This notebook follows a two-helix minibinder of 80 residues, docked against a polymerase beta nucleotidyltransferase domain-containing protein from Bacteria. Every structure and every binding outcome here is computed, not measured, so each verdict is a prediction resting on a modeled interface.

Target sequence: MPAAAHPRAAHAAWYPASVNLREALAAICRQFEVEALYVFGSRAAEVFACVQGLGALASSTSDVDVGVLPMSSRLSDPRERVRLADAMEHLLGGPRVDLVMLPEADPYLALDVVSGELLYCADAVRQAEYELYALRRAGDLAPFERERRALLLTGSTP

Starting design: MSEEEKIAMEMVEFAKELIKMYFEYKSMFDEEYEKVKKSGKITPEQLEKLQELSEIASELSEEHNEAVNETIRFLKQIQQ

Computed backbone of the complex, before any changes:
Amino acid sequence: MPAAAHPRAAHAAWYPASVNLREALAAICRQFEVEALYVFGSRAAEVFACVQGLGALASSTSDVDVGVLPMSSRLSDPRERVRLADAMEHLLGGPRVDLVMLPEADPYLALDVVSGELLYCADAVRQAEYELYALRRAGDLAPFERERRALLLTGSTP
Amino acid sequence: MSEEEKIAMEMVEFAKELIKMYFEYKSMFDEEYEKVKKSGKITPEQLEKLQELSEIASELSEEHNEAVNETIRFLKQIQQ
Repeated sequence: MPAAAHPRAAHAAWYPASVNLREALAAICRQFEVEALYVFGSRAAEVFACVQGLGALASSTSDVDVGVLPMSSRLSDPRERVRLADAMEHLLGGPRVDLVMLPEADPYLALDVVSGELLYCADAVRQAEYELYALRRAGDLAPFERERRALLLTGSTP
Repeated sequence: MSEEEKIAMEMVEFAKELIKMYFEYKSMFDEEYEKVKKSGKITPEQLEKLQELSEIASELSEEHNEAVNETIRFLKQIQQ
């Protein structure tokens, strides 16, 4: 079998005393002043398991989708966003990382991000407050759909 | 993480499940609606289905709003 056929589990024996990916990720998040970090999209569960030490990240051409809630203005600088993505790519060992900045996301994208897996948060209350904000934004779009259904079924607007 | 913070996170997760269910029923509604549009006619069975899906989605939207409001009230209490 190729050396990478049983990826992270097979290679862990060569690294300094077990790299804790969760702790390393947390250090990156503190460095870049990240309030909360999510993984979402098709690889979310796989990446979450990998960061928890419960599985290996498969060799794949698929990107890893990451959502970022910034703590400060540091990530307003696009160069810092590139550096964050690079650090995460290095940590995860190969896949390209696509960053979504949550303050810039439309309501449905933000909902998709928070519905993924939480990889890091600096403050549980602040993270919960953000998720409630995202849920409220997405929920505000639901009354529009109620009006559309009502028009279909009754021919009137409420 | 405190016990109150864990409860708040669970309340947020509940609100997330409600809006996810809303969008599932919205998707089912839209799928049935497209069949009606293509045929140009609606059977009594299709109308009943559309009405049922619409009622469920509306209830989920209301429950979601209440869950969000309840969670906000709870978070304010634990932050004081």

At this interface the binder's residues are numbered 1 to 80, and the target residues they meet all lie at 108 and above. The site is mostly helical: a greasy strip (Leu111, Val125, Leu132, Leu135, Ala138, Leu152) flanked by acids (Glu129, Glu131, Glu145) and arginines (Arg136, Arg146, Arg148, Arg149). The binder's first helix does most of the work. Its Val12 sits against Ala128, Glu131 and Leu132; Lys16 forms a salt bridge with Glu131 and hydrogen-bonds to the backbone of Val114; Ile19 rests on Leu111 and Ala138; Phe23 covers Tyr108 and Leu111; Phe29 meets Leu152; and Asp30 pairs with Arg148. From the second helix, His64 hydrogen-bonds to the backbone of Leu135, Val68 and Thr71 lie on Leu132, and Gln79 hydrogen-bonds to Glu129. This design is the first current lead.

The first mutant carries E5P and F29V. Glu5, near the start of helix 1, touches Ala124 and Val125 of the target, and Phe29 covers Leu152. The interaction made by this mutant is predicted to lose strength against the current lead, which stays. The model settles on no reliable placement, so there are no new contacts to read. Val29 offers less apolar surface than the phenyl ring, a possible factor, though the two substitutions are not separated.

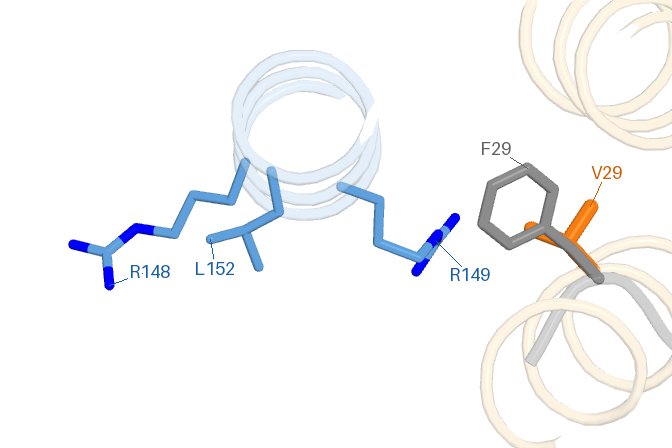
Close-up of F29V, with the old side chain gray, the new one orange, and the target's Arg148, Arg149 and Leu152 blue. Each close-up shows one of several predicted models, with close polar atoms joined by dashes; the text follows the consensus of the predictions, so the two can differ.

Next come M1W, H64Y and T71M. Met1 lies on target Ala124, His64 contacts Leu135 and hydrogen-bonds to its backbone, and Thr71 sits on Leu132. The mutant shows far poorer predicted binding, and the lead is unchanged. Its pose is too uncertain to interpret. All three new side chains are larger than the old ones, so crowding is a plausible cause.

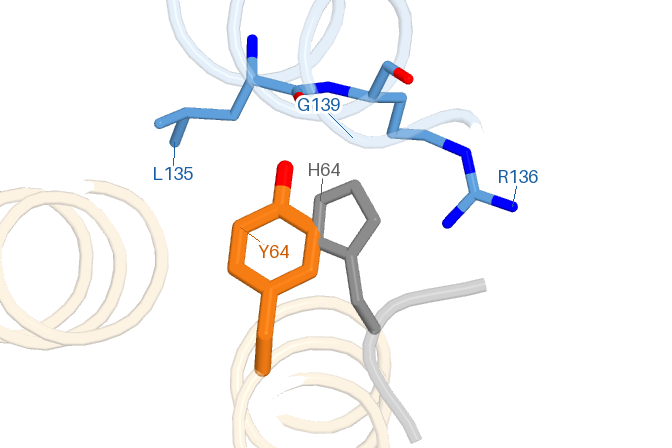
Close-up of H64Y beside the target's Leu135, Arg136 and Gly139.

The next mutant combines V12F, F23M and L75V. Val12 nestles against target Ala128, Glu131 and Leu132, Phe23 covers Tyr108 and Leu111, and Leu75 only grazes Val125, Ala128, Glu129 and Leu132. The predicted effect on binding is strongly negative, and the lead is kept. Again the model gives no trustworthy contacts. Phe12 is much bulkier than valine and may not fit, but the other two substitutions could share the blame.

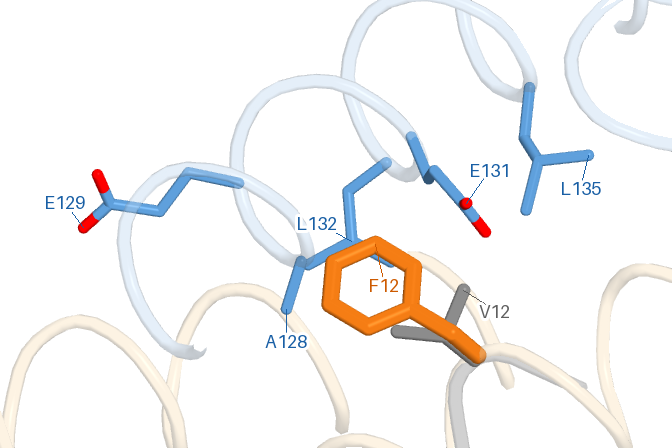
Close-up of V12F, laid onto the earlier design's pose, with the target's Ala128, Glu129, Glu131, Leu132 and Leu135.

K16L, Y22D and S58Y follow. Lys16 holds target Glu131 by a salt bridge, hydrogen-bonds to the backbone of Val114 and lies along Val114 and Leu135. Tyr22 and Ser58 make only marginal contact, with Glu145 and Arg149. With these substitutions in place, the target is predicted to be engaged far worse than by the current lead, which remains. No dependable pose emerges. Leu16 cannot pair with Glu131, and Asp22 brings a negative charge near Glu145; either may contribute.

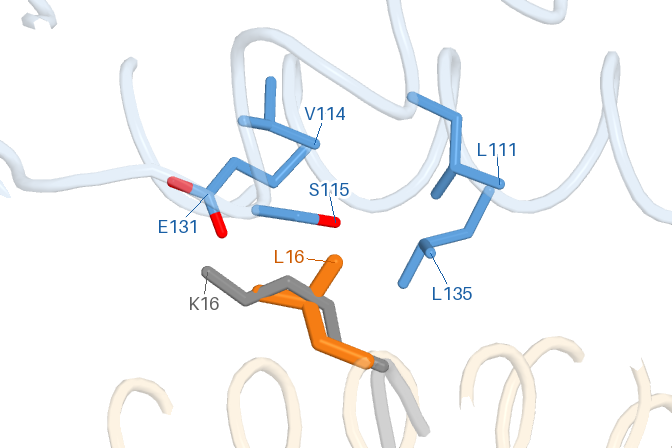
Close-up of K16L, laid onto the earlier design's pose, with the target's Leu111, Val114, Ser115, Glu131 and Leu135.

F23M returns, now with S54L. Phe23 covers target Tyr108 and Leu111, while Ser54 on helix 2 scarcely reaches Arg149. The pair appears detrimental to predicted binding, and the lead holds. The placement is uncertain, so the contacts explain nothing directly. Methionine is apolar but lacks the aromatic ring that Phe23 lays on Tyr108, which may matter.

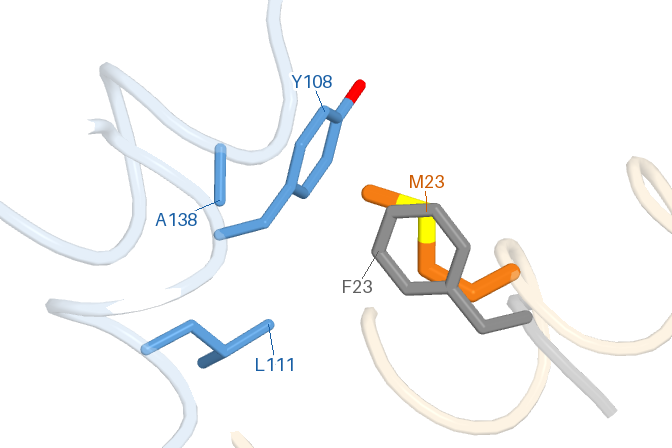
Close-up of F23M beside the target's Tyr108, Leu111 and Ala138.

L47V and Q79R are tried together. Leu47 has no steady contact with the target; Gln79 touches Val125 and hydrogen-bonds to Glu129. The interaction made by this mutant is predicted to keep the strength of the current lead, and the substitutions are not carried forward. Val47 still has no steady partner. Arg79 stays on Val125 and forms a salt bridge with Glu129, so one polar link probably stands in for another.

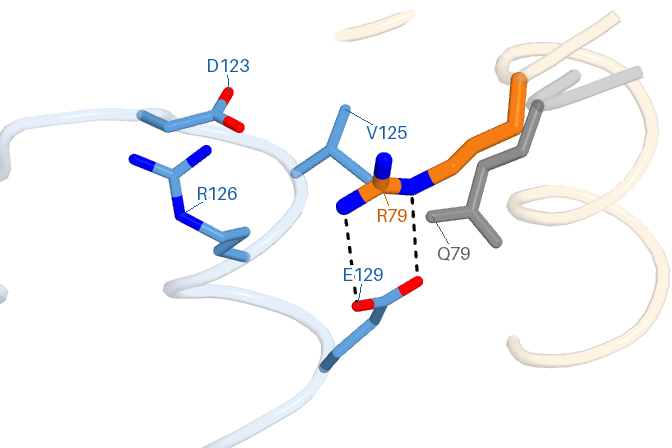
Close-up of Q79R beside the target's Asp123, Val125, Arg126 and Glu129.

The next mutant has I19Y, F23I and S54T. Ile19 rests on target Leu111 and Ala138, Phe23 on Tyr108 and Leu111, and Ser54 lies at the edge of Arg149. The mutant shows poorer predicted binding, and the lead stays. Its pose is not reliable. Tyr19 puts a larger, partly polar side chain where a compact apolar one sat, a likely strain, but F23I changes the same patch.

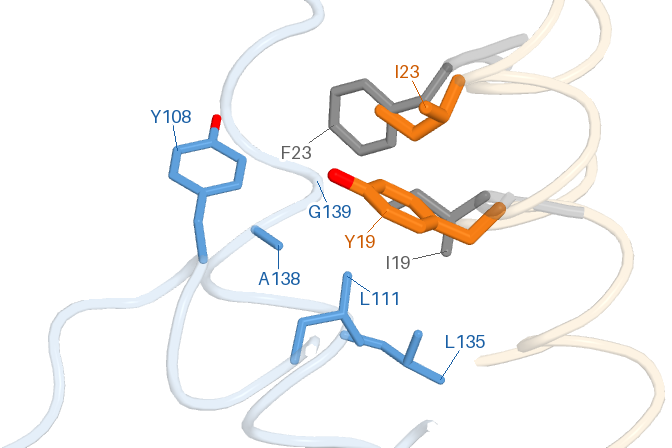
Close-up of I19Y and F23I beside the target's Tyr108, Leu111, Leu135, Ala138 and Gly139.

A15V and I72T come next. Ala15 just brushes target Leu135, and Ile72 has slight contact with Leu132 and Arg136. The predicted effect on binding is strongly positive, and this mutant becomes the current lead. Val15 now sits firmly against Leu135, while Thr72 keeps the same slight contacts. Elsewhere, Lys26 gains a salt bridge with Glu145 but lies near the like charge of Arg148, Phe29 reaches Leu153, Val12 leaves Leu132 and Lys16 leaves the side of Val114. The contacts do not settle which substitution matters.

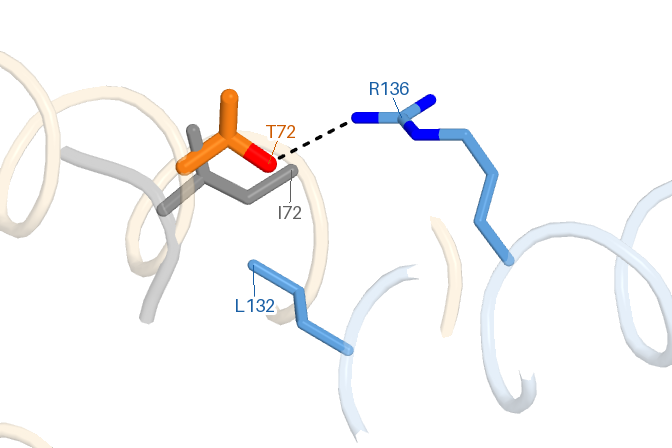
Close-up of I72T beside the target's Leu132 and Arg136.

On this lead, E5I, F23Y and L47S are introduced. Glu5 touches target Val125, Phe23 covers Tyr108 and Leu111, and Leu47 now leans on Leu153. With them in place, the target is predicted to be engaged far worse than by the current lead, which is retained. Ile5 keeps Val125, and Tyr23 keeps both partners and adds a hydrogen bond to the backbone of Ala138, but Ser47 loses its contact. The whole pose shifts: Tyr22 trades Ala142 for Leu141 and a hydrogen bond to Glu145, and Lys26 swaps its Glu145 salt bridge for contact with Phe144. These changes do not fully explain so large a drop.

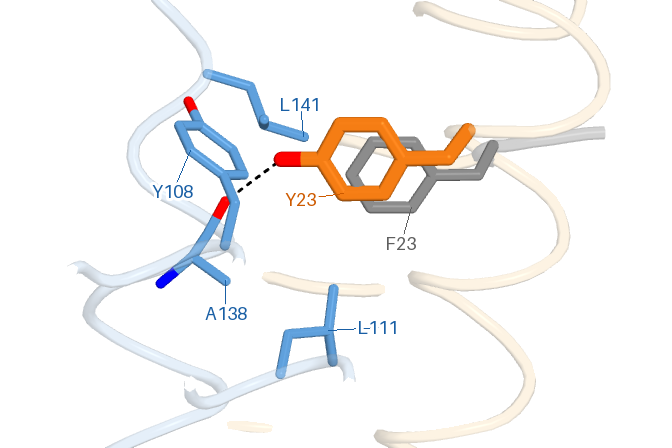
Close-up of F23Y beside the target's Tyr108, Leu111, Ala138 and Leu141.

Y22H, F23Y and Y33H are combined. Tyr22 lies on target Ala142, Phe23 on Tyr108 and Leu111, and Tyr33 on Leu152. The trio appears detrimental to predicted binding, and the lead stands. His22 hardly meets Ala142, whereas His33 keeps Leu152 and Tyr23 keeps its partners, again adding the hydrogen bond to Ala138's backbone. Ile42 gains Ser156 as Leu47 lets go of Leu153. Histidine is smaller and more polar than tyrosine, which may suit these apolar contacts less well.

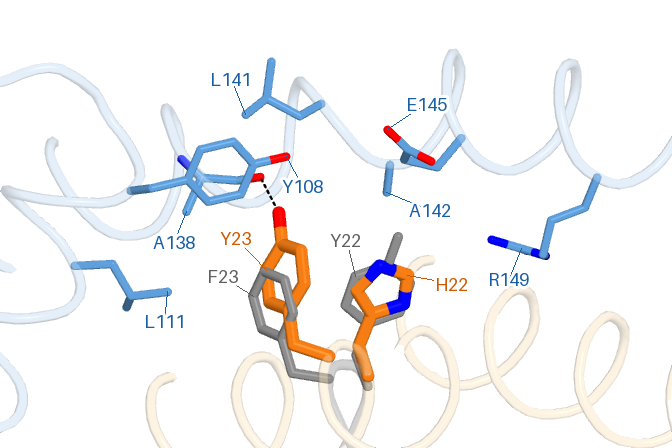
Close-up of F23Y and Y22H beside the target's Tyr108, Leu111, Ala138, Leu141, Ala142, Glu145 and Arg149.

V12L, K16H and K26E follow. Val12 touches target Glu131; Lys16 bridges to Glu131, hydrogen-bonds to Val114's backbone and lies on Leu135; Lys26 pairs with Glu145 near Arg148. The interaction made by this mutant is predicted to keep the strength of the current lead, which is left as it is. Leu12 spans Ala128, Glu131 and Leu132. His16 hydrogen-bonds to Glu131 and covers Val114, Ser115 and Leu135. Glu26 faces the like charge of Glu145 but forms salt bridges with Arg148 and Arg149. Gains and losses seem to offset.

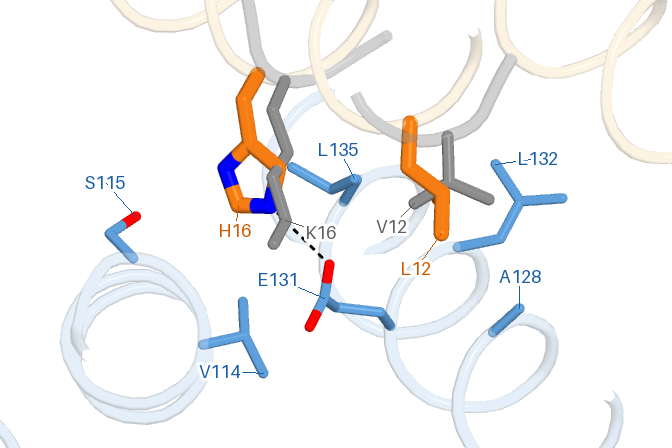
Close-up of K16H and V12L beside the target's Val114, Ser115, Ala128, Glu131, Leu132 and Leu135.

Now F23Y is joined by Y33Q and V68R. Phe23 covers target Tyr108 and Leu111, Tyr33 lies on Leu152, and Val68 sits on Leu132 and Arg136. The mutant shows far poorer predicted binding, and the lead is unchanged. No pose is dependable enough to describe. Arg68 would bring a positive charge beside Arg136, a likely source of repulsion, though Y33Q also removes an aromatic ring.

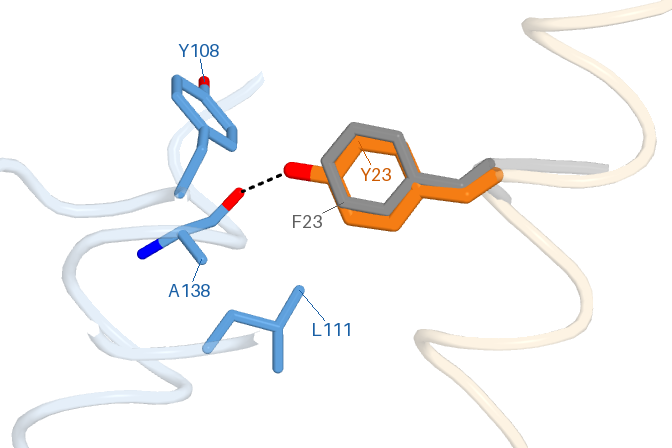
Close-up of F23Y beside the target's Tyr108, Leu111 and Ala138.

K20H, K26N and D30Y are next. Lys20 has no steady partner, Lys26 forms a salt bridge with target Glu145 while crowding the like charge of Arg148, and Asp30 pairs with Arg148. The predicted effect on binding is positive, and this mutant becomes the current lead. His20 hydrogen-bonds to Ser115 and Asn26 to Arg149. Tyr30 hydrogen-bonds to Glu145 and lies over Arg148 and Leu152. Val15 also reaches Leu132, while Leu47 loses Leu153. Tyr30's added apolar surface may outweigh the lost salt bridges, but the three are not isolated.

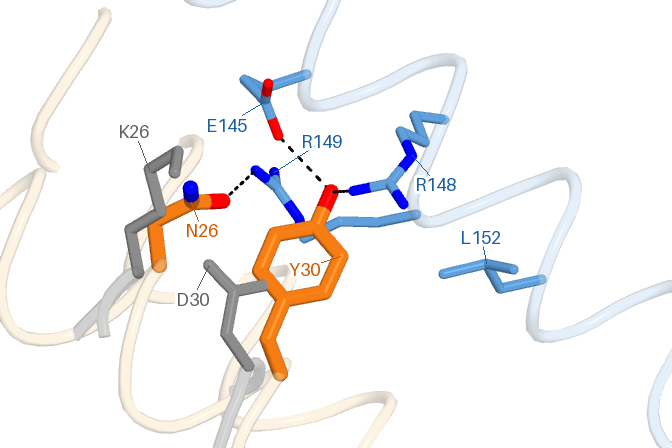
Close-up of D30Y and K26N beside the target's Glu145, Arg148, Arg149 and Leu152.

E13N, S61L and T71I are placed on the new lead. Glu13 sits near the like charge of target Glu131, Ser61 skims Gly139 and Ala142, and Thr71 rests on Leu132. With them in place, the target is predicted to be engaged far worse than by the current lead, which stays. Asn13 has no steady contact, Leu61 covers Ala142 and Pro143, and Ile71 keeps Leu132. Ile19 loses Ala138, and Val15 loses Leu132. The new local contacts look reasonable, so they do not explain the large drop.

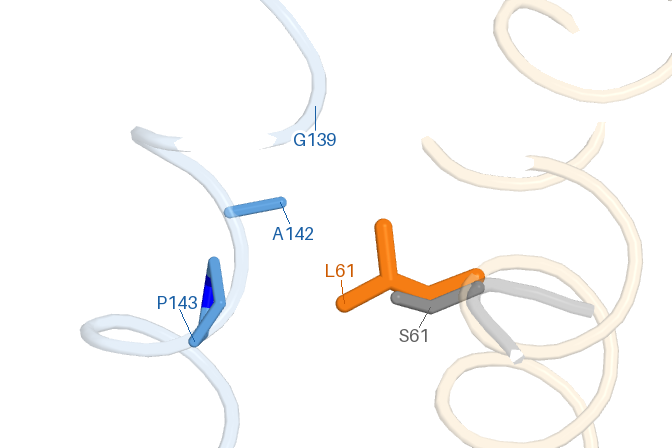
Close-up of S61L beside the target's Gly139, Ala142 and Pro143.

E5M and S54D are paired. Glu5 touches target Val125; Ser54 now contacts Arg149 and hydrogen-bonds to it through both backbone and side chain. The pair appears inconsequential for predicted binding and is not carried forward. Met5 covers Ala124 and Val125, and Asp54 forms a salt bridge with Arg149 and reaches Leu153. Val15 and Val68 both lose Leu132. Asp54's opposite charge plausibly makes up for the lost hydrogen bonds.

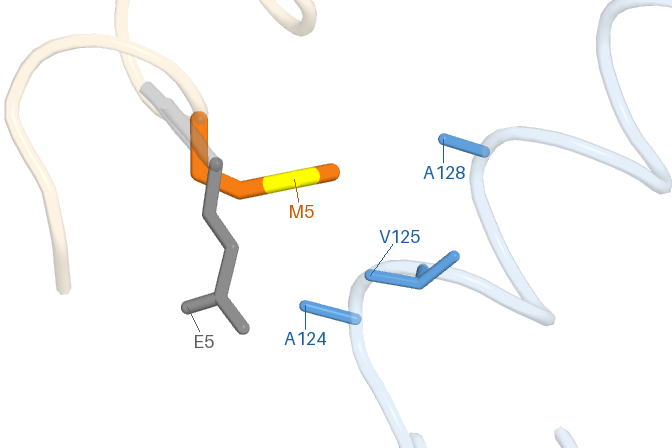
Close-up of E5M beside the target's Ala124, Val125 and Ala128.

Y33W and E62D follow. Tyr33 lies on target Leu152, and Glu62 comes only marginally near Arg146. The interaction made by this mutant is predicted to keep the strength of the current lead, which remains. Trp33 still covers Leu152, Asp62 forms a salt bridge with Arg146, and Ser58 and Ser61 gain hydrogen bonds to the same arginine. One aromatic ring appears to replace another, and the extra polar links bring no predicted gain.

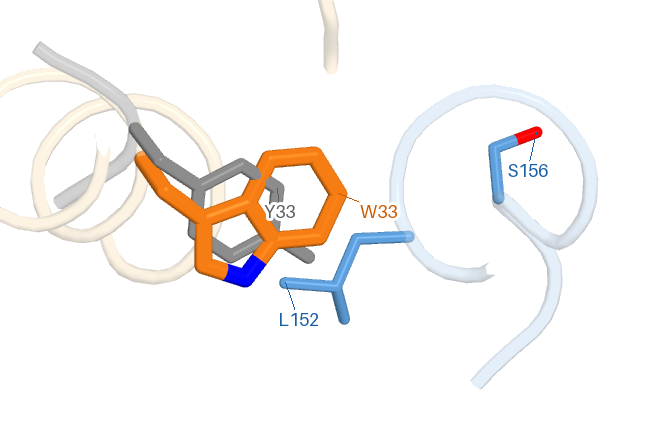
Close-up of Y33W beside the target's Leu152 and Ser156.

V15A is tested with S54D. Val15 covers target Leu132 and Leu135, and Ser54 holds Arg149. The mutant shows unchanged predicted binding, and the lead is kept. Ala15 only brushes Leu135, while Asp54 again bridges to Arg149 and touches Leu153. Val12 and Leu75 pick up Leu132 as Val68 drops it. Neighbors may compensate for the smaller Ala15, so Val15 is not clearly essential in this lead.

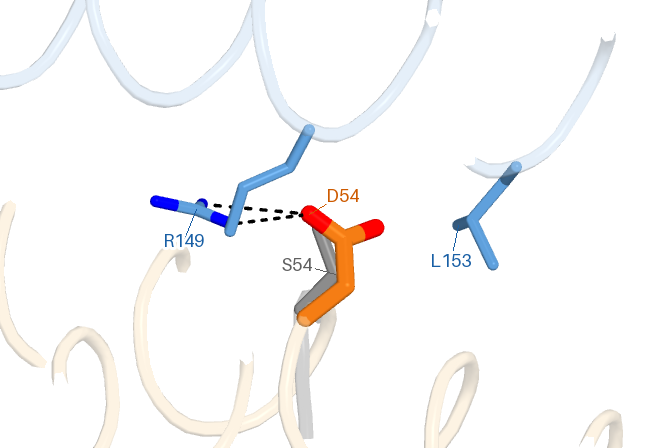
Close-up of S54D beside the target's Arg149 and Leu153.

F29S and S54N are then combined. Phe29 covers target Arg149 and Leu153, and Ser54 holds Arg149. The predicted effect on binding is strongly negative, and the lead stays. Ser29 barely reaches Arg149, and Asn54 turns to Arg146. Tyr30 loses Glu145, Arg148 and Leu152, keeping only a new contact with Arg149. Serine is too small and polar to replace the ring at 29, a likely part of the loss.

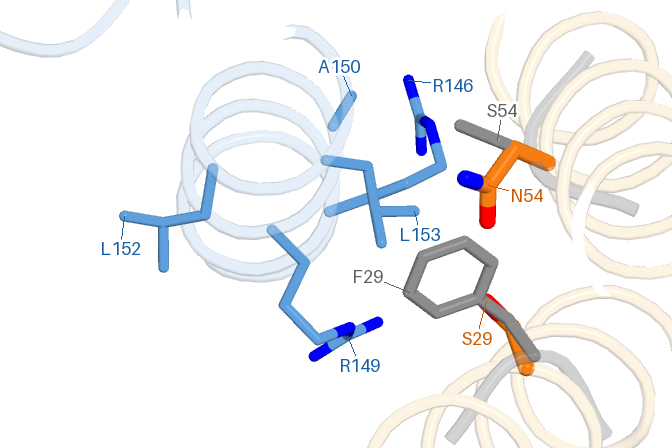
Close-up of S54N and F29S beside the target's Arg146, Arg149, Ala150, Leu152 and Leu153.

The best design overall is therefore the start plus A15V, I72T, K20H, K26N and D30Y, predicted to bind far better than the start.

Final design: MSEEEKIAMEMVEFVKELIHMYFEYNSMFYEEYEKVKKSGKITPEQLEKLQELSEIASELSEEHNEAVNETTRFLKQIQQ

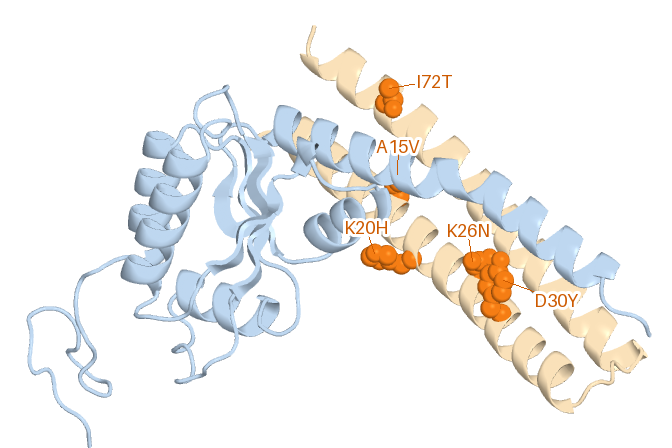
The whole final complex, target pale blue and binder pale orange, with the side chains that differ from the start as orange spheres.

The predictions favor a binder whose first helix lays apolar and aromatic side chains along the target's greasy strip. Phe23 belongs over Tyr108 and Leu111: every mutant with Met, Ile or Tyr there fares worse, though always alongside other substitutions. Phe29 likewise looks worth keeping, since Val and Ser both appear in losing mutants. Position 33 tolerates Tyr or Trp over Leu152, while His and Gln occur only in losses. Tyr30 suits the mixed ground of Glu145, Arg148 and Leu152. Position 12 accepts Val or Leu, but Phe is suspect; Ile19 is best left compact.

Around this core, polar side chains need matching partners. Position 16 wants one that can engage Glu131, as Lys or His can and Leu cannot. Position 54 works as Ser or Asp facing Arg149, and position 79 as Gln or Arg facing Glu129. Position 26 accepts Asn, Lys or Glu. Val or Ala at 15 serves equally in the final setting.

What the predictions advise against is a positive charge at 68 beside Arg136, a negative one at 22 near Glu145, and bulk at 64 or 71, though each of these warnings comes from combined substitutions. An added hydrogen bond or salt bridge is no guarantee of a gain: Tyr23, Arg79 and Asp62 each make one, and none of their mutants is predicted to improve on its lead.